# Side-chain replacements in a nanobody against an archaeal DUF167 protein

The target was a DUF167 domain-containing protein from Archaea.

Target sequence: MRLKIKIHPSSSQEKILKISECEFEVWIKEKPIDGKANDSLEKFLKNYFKSKVKVIHGFTSRNKIVEVED

Starting nanobody, numbered sequentially rather than by an antibody scheme: QVQLQESGGGLVQAGGSLRLSCAASGNIFSIYDMGWYRQAPGKEREFVAAIFSGGSTDYADSVKGRFTISRDNAKNTVYLQMNSLKPEDTAVYYCASIDTGYWGQGTQVTVSS

Backbone model:
């Protein structure tokens, strides 16, 4: 299942908002330059969806596409 | 169950100001983090601003310095003060409860040139 994710980096909080069935916004603490934002996002979404999550597009963008395994 | 109701929209000249309100009712003790989104005709809904329970805020780059999100906990109401309005701010504005995922019905803001 593929989801559109917009990240809000450098946040004081880790939060999520469902926009639609396939679209979410996620606040993460990591800074955009840290290089660890994708790993942090994947870990956060793995816990949220209870499934493996991988960033597949937008590795350096705030607008990403992720694959959520069945 | 939470209901969110926006108000304060309307028609305003470019350069003008509006203050939007989002009143929460129902099981409001589960509502801590709030946001504003907007959707212009033919466009996707986009983030405007967020306020978190600790008082920290986040803004879209397009509204920084012009819009201010604030909260009155006694009234269970979140506000969006919109100054220096531009025609591109024309949209339906929605409030949302972050994490819990409740959405309001929206209020129309129209900025004329």
């Amino acid at each position: 299942m593929r989801l559109k994710i917009k990240i809000h980096p450098s946040s004081s909080q880790e939060k999520i908002l469902k926009i639609s069935e396939c679209e979410f916004e996620v606040w993460i603490k990591e800074k955009p330059i840290d290089g660890k934002a994708n790993d942090s996002l994947e870990k956060f979404l793995k816990n949220y969806f209870k499934s493996k999550v991988k960033v597949i597009h937008g590795f350096t963008s705030r607008n990403k596409i992720v694959e959520v395994e069945d | 169950q939470v209901q969110l109701q926006e108000s304060g929209g309307g028609l305003v000249q470019a350069g003008g100001s509006l203050r939007l309100s989002c009143a929460a009712s129902g099981n409001i003790f589960s509502i801590y983090d709030m946001g504003w989104y907007r959707q212009a005709p033919g466009k996707e809904r986009e983030f405007v601003a967020a306020i978190f329970s600790g008082g920290s805020t986040d803004y879209a780059d397009s509204v920084k310095g012009r819009f201010t999100i604030s909260r009155d906990n006694a009234k269970n109401t979140v506000y969006l003060q919109m100054n220096s309005l531009k025609p591109e701010d024309t949209a339906v504005y929605y409030c949302a409860s972050i994490d819990t995922g409740y959405w309001g019905q929206g209020t129309q803001v129209t900025v004329s040139s």

All structures and binding changes described here were computed by a model, not measured.

## CDR3 and the target strand around K15

The first mutant carried G101R in the binder's CDR3, and its predicted effect on binding was unfavorable. G101 had only grazed target L17. With arginine there, the model could not place the binder reliably, so no new contacts could be read. A long, charged side chain may have been hard to fit where glycine had none.

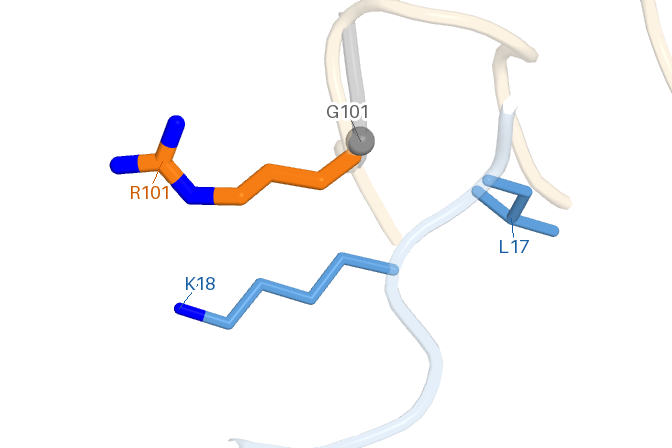
G101R beside target L17 and K18, with the old side chain in gray, the new one in orange and target residues in blue. In every panel, a dashed line is a polar contact in that particular model; the description keeps to bonds found in a majority of the models.

With the starting design still the running best, the CDR3 combination I98L, D99L and G101D sharply lowered predicted affinity. I98 had rested against target K15 and W27, while D99 had formed a salt bridge with K15 and hydrogen bonds to the backbone of target I16. The mutant gave no dependable complex, and the loss could not be assigned to any one replacement.

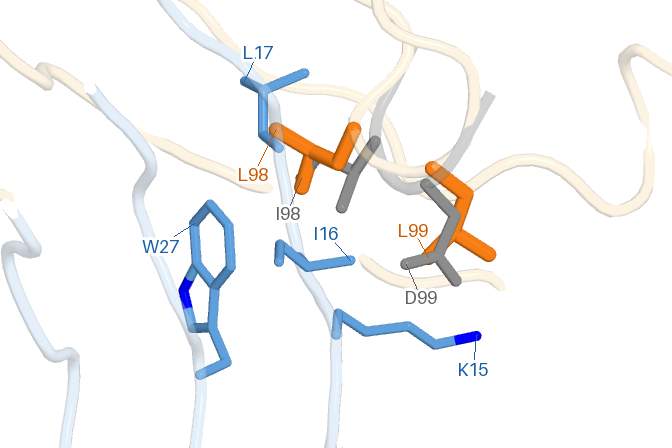
I98L and D99L laid onto the earlier design's pose, with target K15, I16, L17 and W27.

S56N in CDR2, together with A96L and G101D in CDR3, was a large loss for modelled binding. S56 had hydrogen-bonded to target S12, and A96 had sat against target L17. All three replacements enlarged small residues near the target, so crowding was plausible, but no trustworthy structure emerged to confirm it.

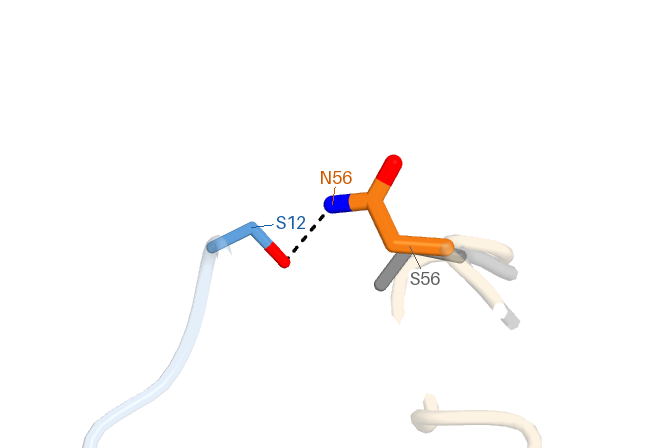
S56N beside target S12.

Against the running best, D99K likely lost on binding by a wide margin. It put a positive charge where aspartate had paired with target K15. Repulsion between the two lysines may have contributed, although the mutant's position on the target remained unresolved.

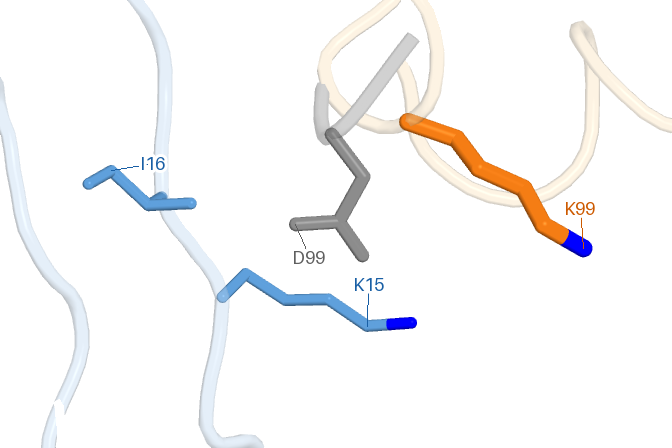
D99K with target K15 and I16.

Predicted affinity for I98L alone went down steeply. The model no longer settled on a bound arrangement, even though leucine matches isoleucine in size and is similarly hydrophobic. Isoleucine branches closer to the backbone, which suggested that the fit against target K15 and W27 depended on shape.

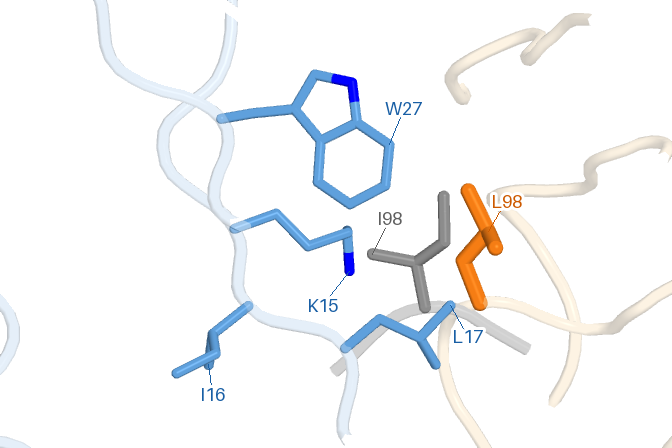
I98L with target K15, I16, L17 and W27.

## Around target W27 and K15

The next mutant carried A50M in CDR2, and the computed effect was strongly unfavorable for binding. A50 had made only marginal contact with target W27, and the methionine mutant could not be placed with confidence. A light contact need not mean spare room: the longer side chain may have crowded the tryptophan or the binder residues around it.

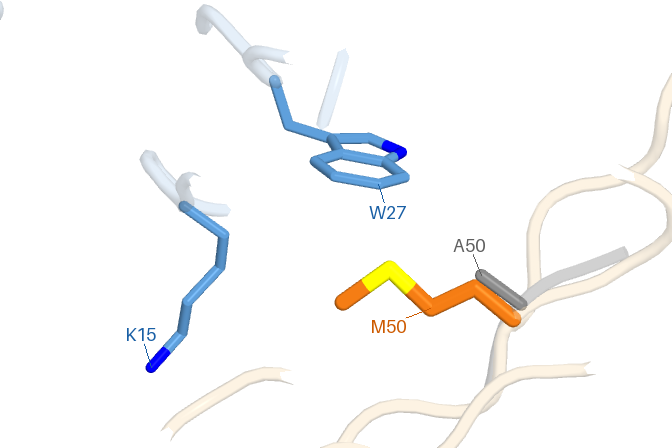
A50M near target K15 and W27.

Relative to the running best, D58L in CDR2 greatly lowered expected affinity. D58 had hydrogen-bonded to target H8 and W27, both of which carry ring nitrogens suited to a polar partner. No reliable complex was obtained, but leucine's side chain cannot make such bonds, which offered a likely explanation.

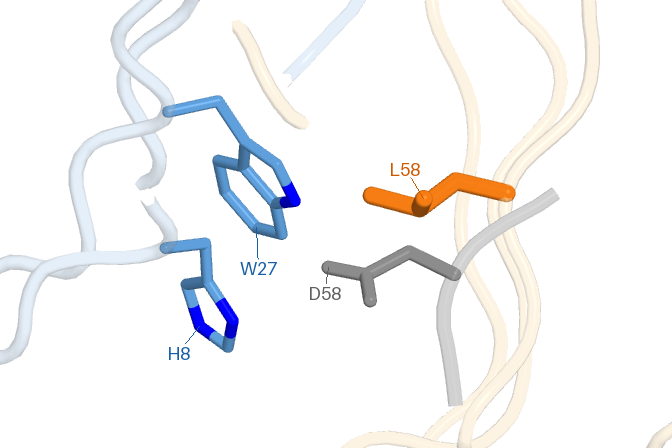
D58L with target H8 and W27.

Back in CDR3, D99Y was a large loss for predicted binding. Tyrosine put a bulky ring where a compact aspartate had met target K15 and I16. Its own contacts could not be established, so a poor steric fit was only a possibility.

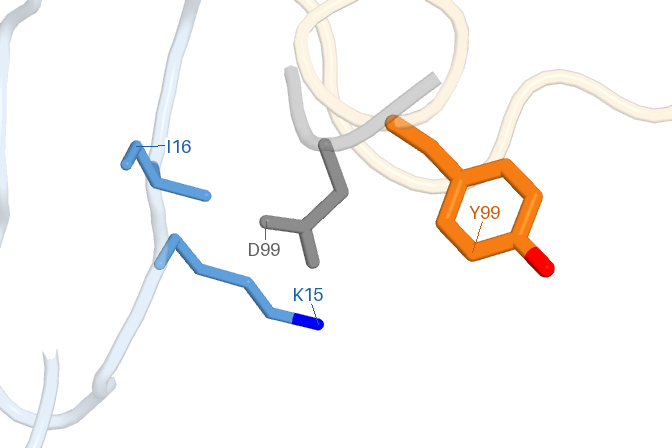
D99Y with target K15 and I16.

Set against the running best, D99I was predicted to lose heavily on binding. Again there was no credible pose to inspect. A branched hydrocarbon may have suited the polar backbone of target I16 poorly, or disturbed the loop's pairing with it. The starting design remained the running best.

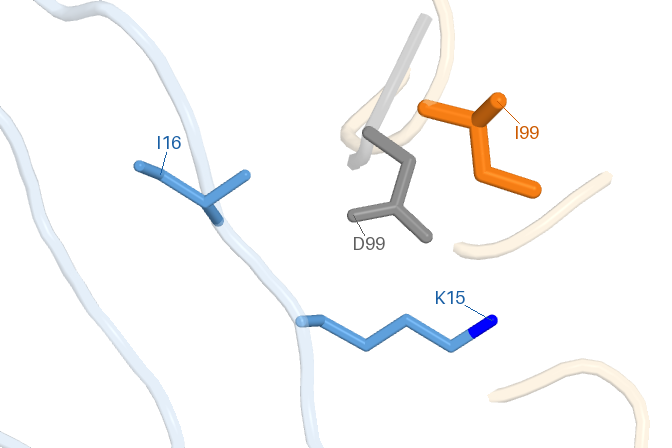
D99I with target K15 and I16.

## CDR2 and the target loop from S11 to Q13

Predicted affinity for the G54D mutant went up. G54, in CDR2, had made no lasting contact with the target, whereas aspartate hydrogen-bonded to target S12 and Q13 and lay against Q13. The gain probably came from giving this polar loop a partner without sacrificing an existing contact. The mutant became the running best.

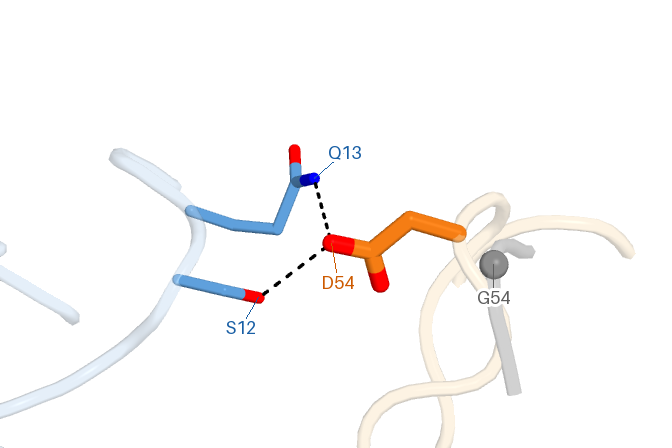
G54D with target S12 and Q13.

D58E came next, and its modelled effect on binding was favorable. Glutamate kept the hydrogen bond to target W27 and exchanged target H8 for S11, plausibly because its extra methylene carried the same charge farther. Nearby, binder S56 gained a hydrogen bond to target Q13, while binder D54 lost its bond to target S12. The running best now carried G54D and D58E.

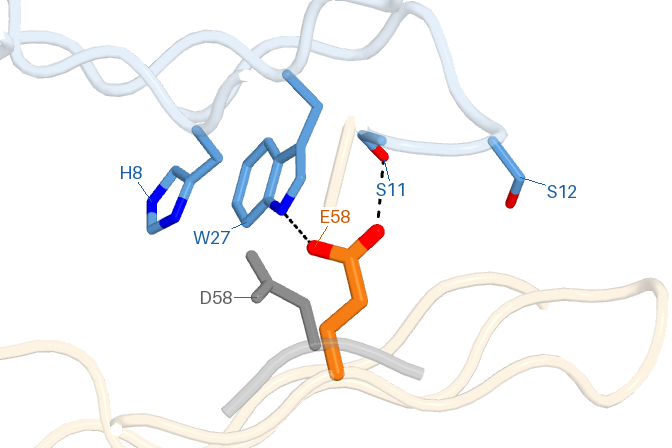
D58E with target H8, S11, S12 and W27.

From that baseline, F29D in CDR1 combined with the reversions D54G and E58D sharply lowered predicted affinity. Position 29 had no persistent target contact before or after. G54 merely brushed target Q13, D58 kept the bond to target W27 but not S11, and binder S56 lost its bond to Q13. Undoing the two earlier gains was the likeliest cause, although F29D was not tested alone.

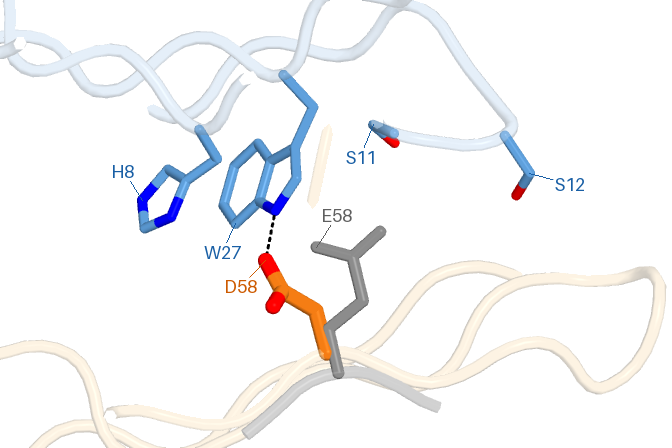
E58D with target H8, S11, S12 and W27.

## CDR3 and CDR1

I98L, tried again on the running best with G54D and D58E, was a large loss for computed binding. Isoleucine had still been nestled against target K15 and W27, and leucine once more left the complex undefined. The changes in CDR2 apparently could not compensate for an altered shape here.

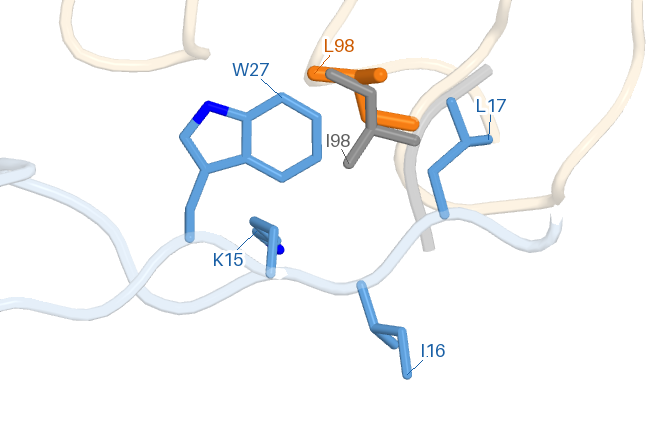
I98L beside target K15, I16, L17 and W27.

Against the running best, a mutant combining I28T and F29D in CDR1 with D99Q in CDR3 was predicted to win on binding. Neither CDR1 position engaged the target consistently, before or after. Q99 kept the hydrogen bonds to the backbone of target I16, including the one between main chains, but gave up the salt bridge and packing with target K15.

The contacts did not explain the gain, and no single replacement could be credited. They did show that this salt bridge was dispensable in this background. Unlike the other residues tried at 99, glutamine may have preserved the backbone pairing by being polar without a ring or a positive charge. All three replacements were carried forward.

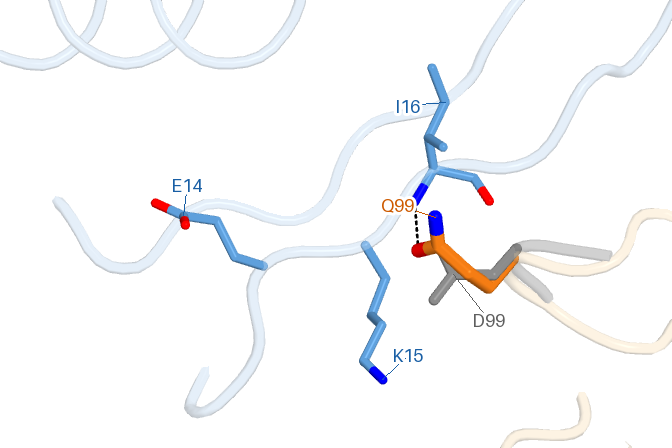
D99Q with target E14, K15 and I16.

## CDR2 between target W27 and the polar loop

Predicted affinity for the CDR2 mutant F52D fell steeply. F52 had pressed against target Q13, K15 and W27, and aspartate traded all of this for a salt bridge with K15. Binder framework residue F47 also lost its packing against W27, while binder D54 and S56 lost their bonds to target Q13 and S12, respectively. New contacts from binder E58 to target H8 and binder I98 to target L17 did not compensate. The ring seemed to support its neighbors' interactions as well as its own.

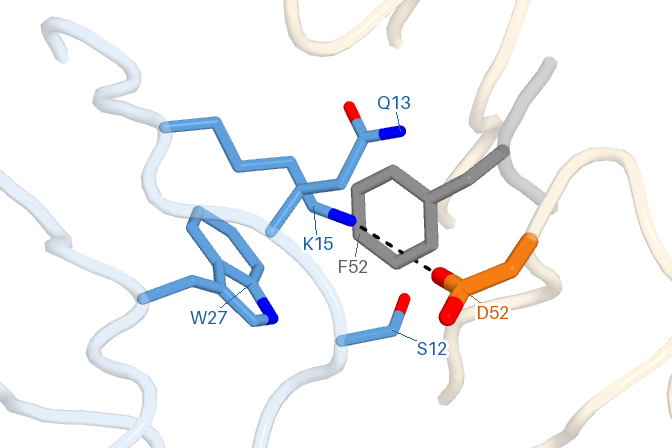
F52D with target S12, Q13, K15 and W27.

For E58N, the expected effect on binding was unfavorable. Glutamate had hydrogen-bonded to target S11 and W27 and leaned against S11. Asparagine bonded to target H8 and W27, as the original aspartate had, and binder D54 regained its bond to target S12. Both shorter residues thus missed S11, suggesting that reach mattered, though the loss of charge may also have counted.

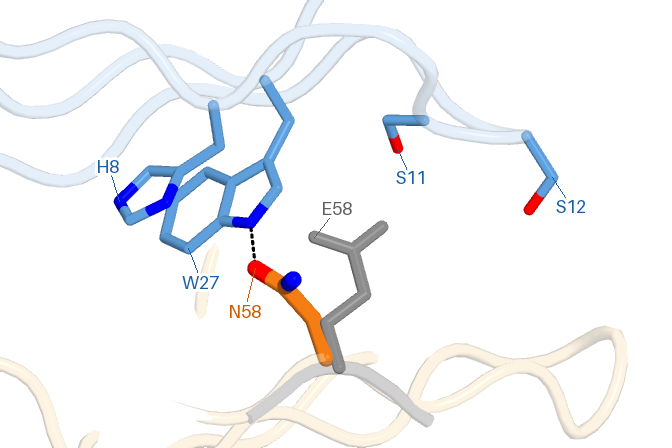
E58N with target H8, S11, S12 and W27.

Compared with the running best, F52S greatly lowered modelled affinity. Serine kept only a glancing contact with target K15, and the surrounding contacts shifted just as they had with F52D. Because a neutral and an acidic replacement behaved alike, the missing bulk of the phenyl ring was the likelier cause than charge.

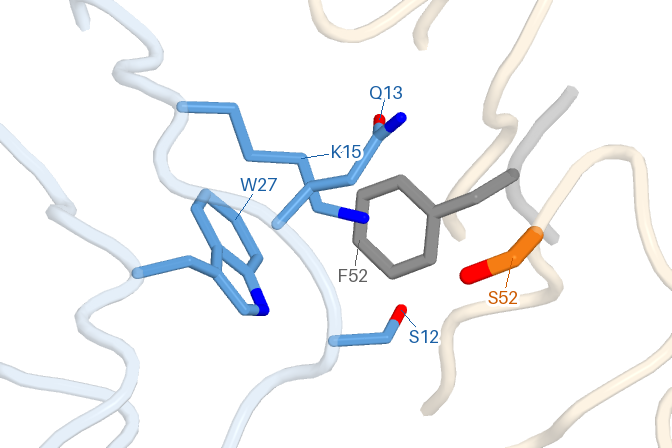
F52S with target S12, Q13, K15 and W27.

## The whole interface

The best design overall carried I28T, F29D, G54D, D58E and D99Q. Its predicted binding was far better than that of the starting design, and its interface was modelled with moderate confidence.

Final sequence: QVQLQESGGGLVQAGGSLRLSCAASGNTDSIYDMGWYRQAPGKEREFVAAIFSDGSTEYADSVKGRFTISRDNAKNTVYLQMNSLKPEDTAVYYCASIQTGYWGQGTQVTVSS

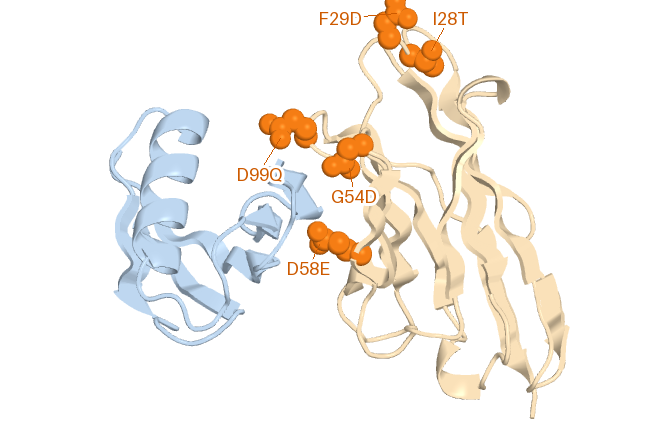
The whole final complex, with the target in pale blue, the binder in pale orange and side chains that differ from the start as orange spheres.

The predictions favored a closely fitted hydrophobic center against target K15 and W27, made of an aromatic ring at binder position 52 and isoleucine at 98, with a small residue at 50. Beside it, they favored acidic hydrogen-bond partners for the target's polar loop: aspartate at 54 for Q13, and glutamate at 58 to reach both S11 and W27. At binder position 99, aspartate and glutamine both supported pairing with the backbone of target I16, although glutamine was only tried alongside the CDR1 replacements.

Other contacts persisted but were never varied. Binder D33 and E44 formed salt bridges with target K15 and K4, respectively. Framework residues Y37 and W103 covered target L17 and I19, and F47 lay against target H8 and W27.

The predictions argued against small polar residues at binder position 52, leucine at 98, methionine at 50, leucine or a shorter polar residue at 58, arginine at 101, and lysine, tyrosine or isoleucine at 99. On the whole, they favored keeping the central packing intact and refining the polar contacts around it.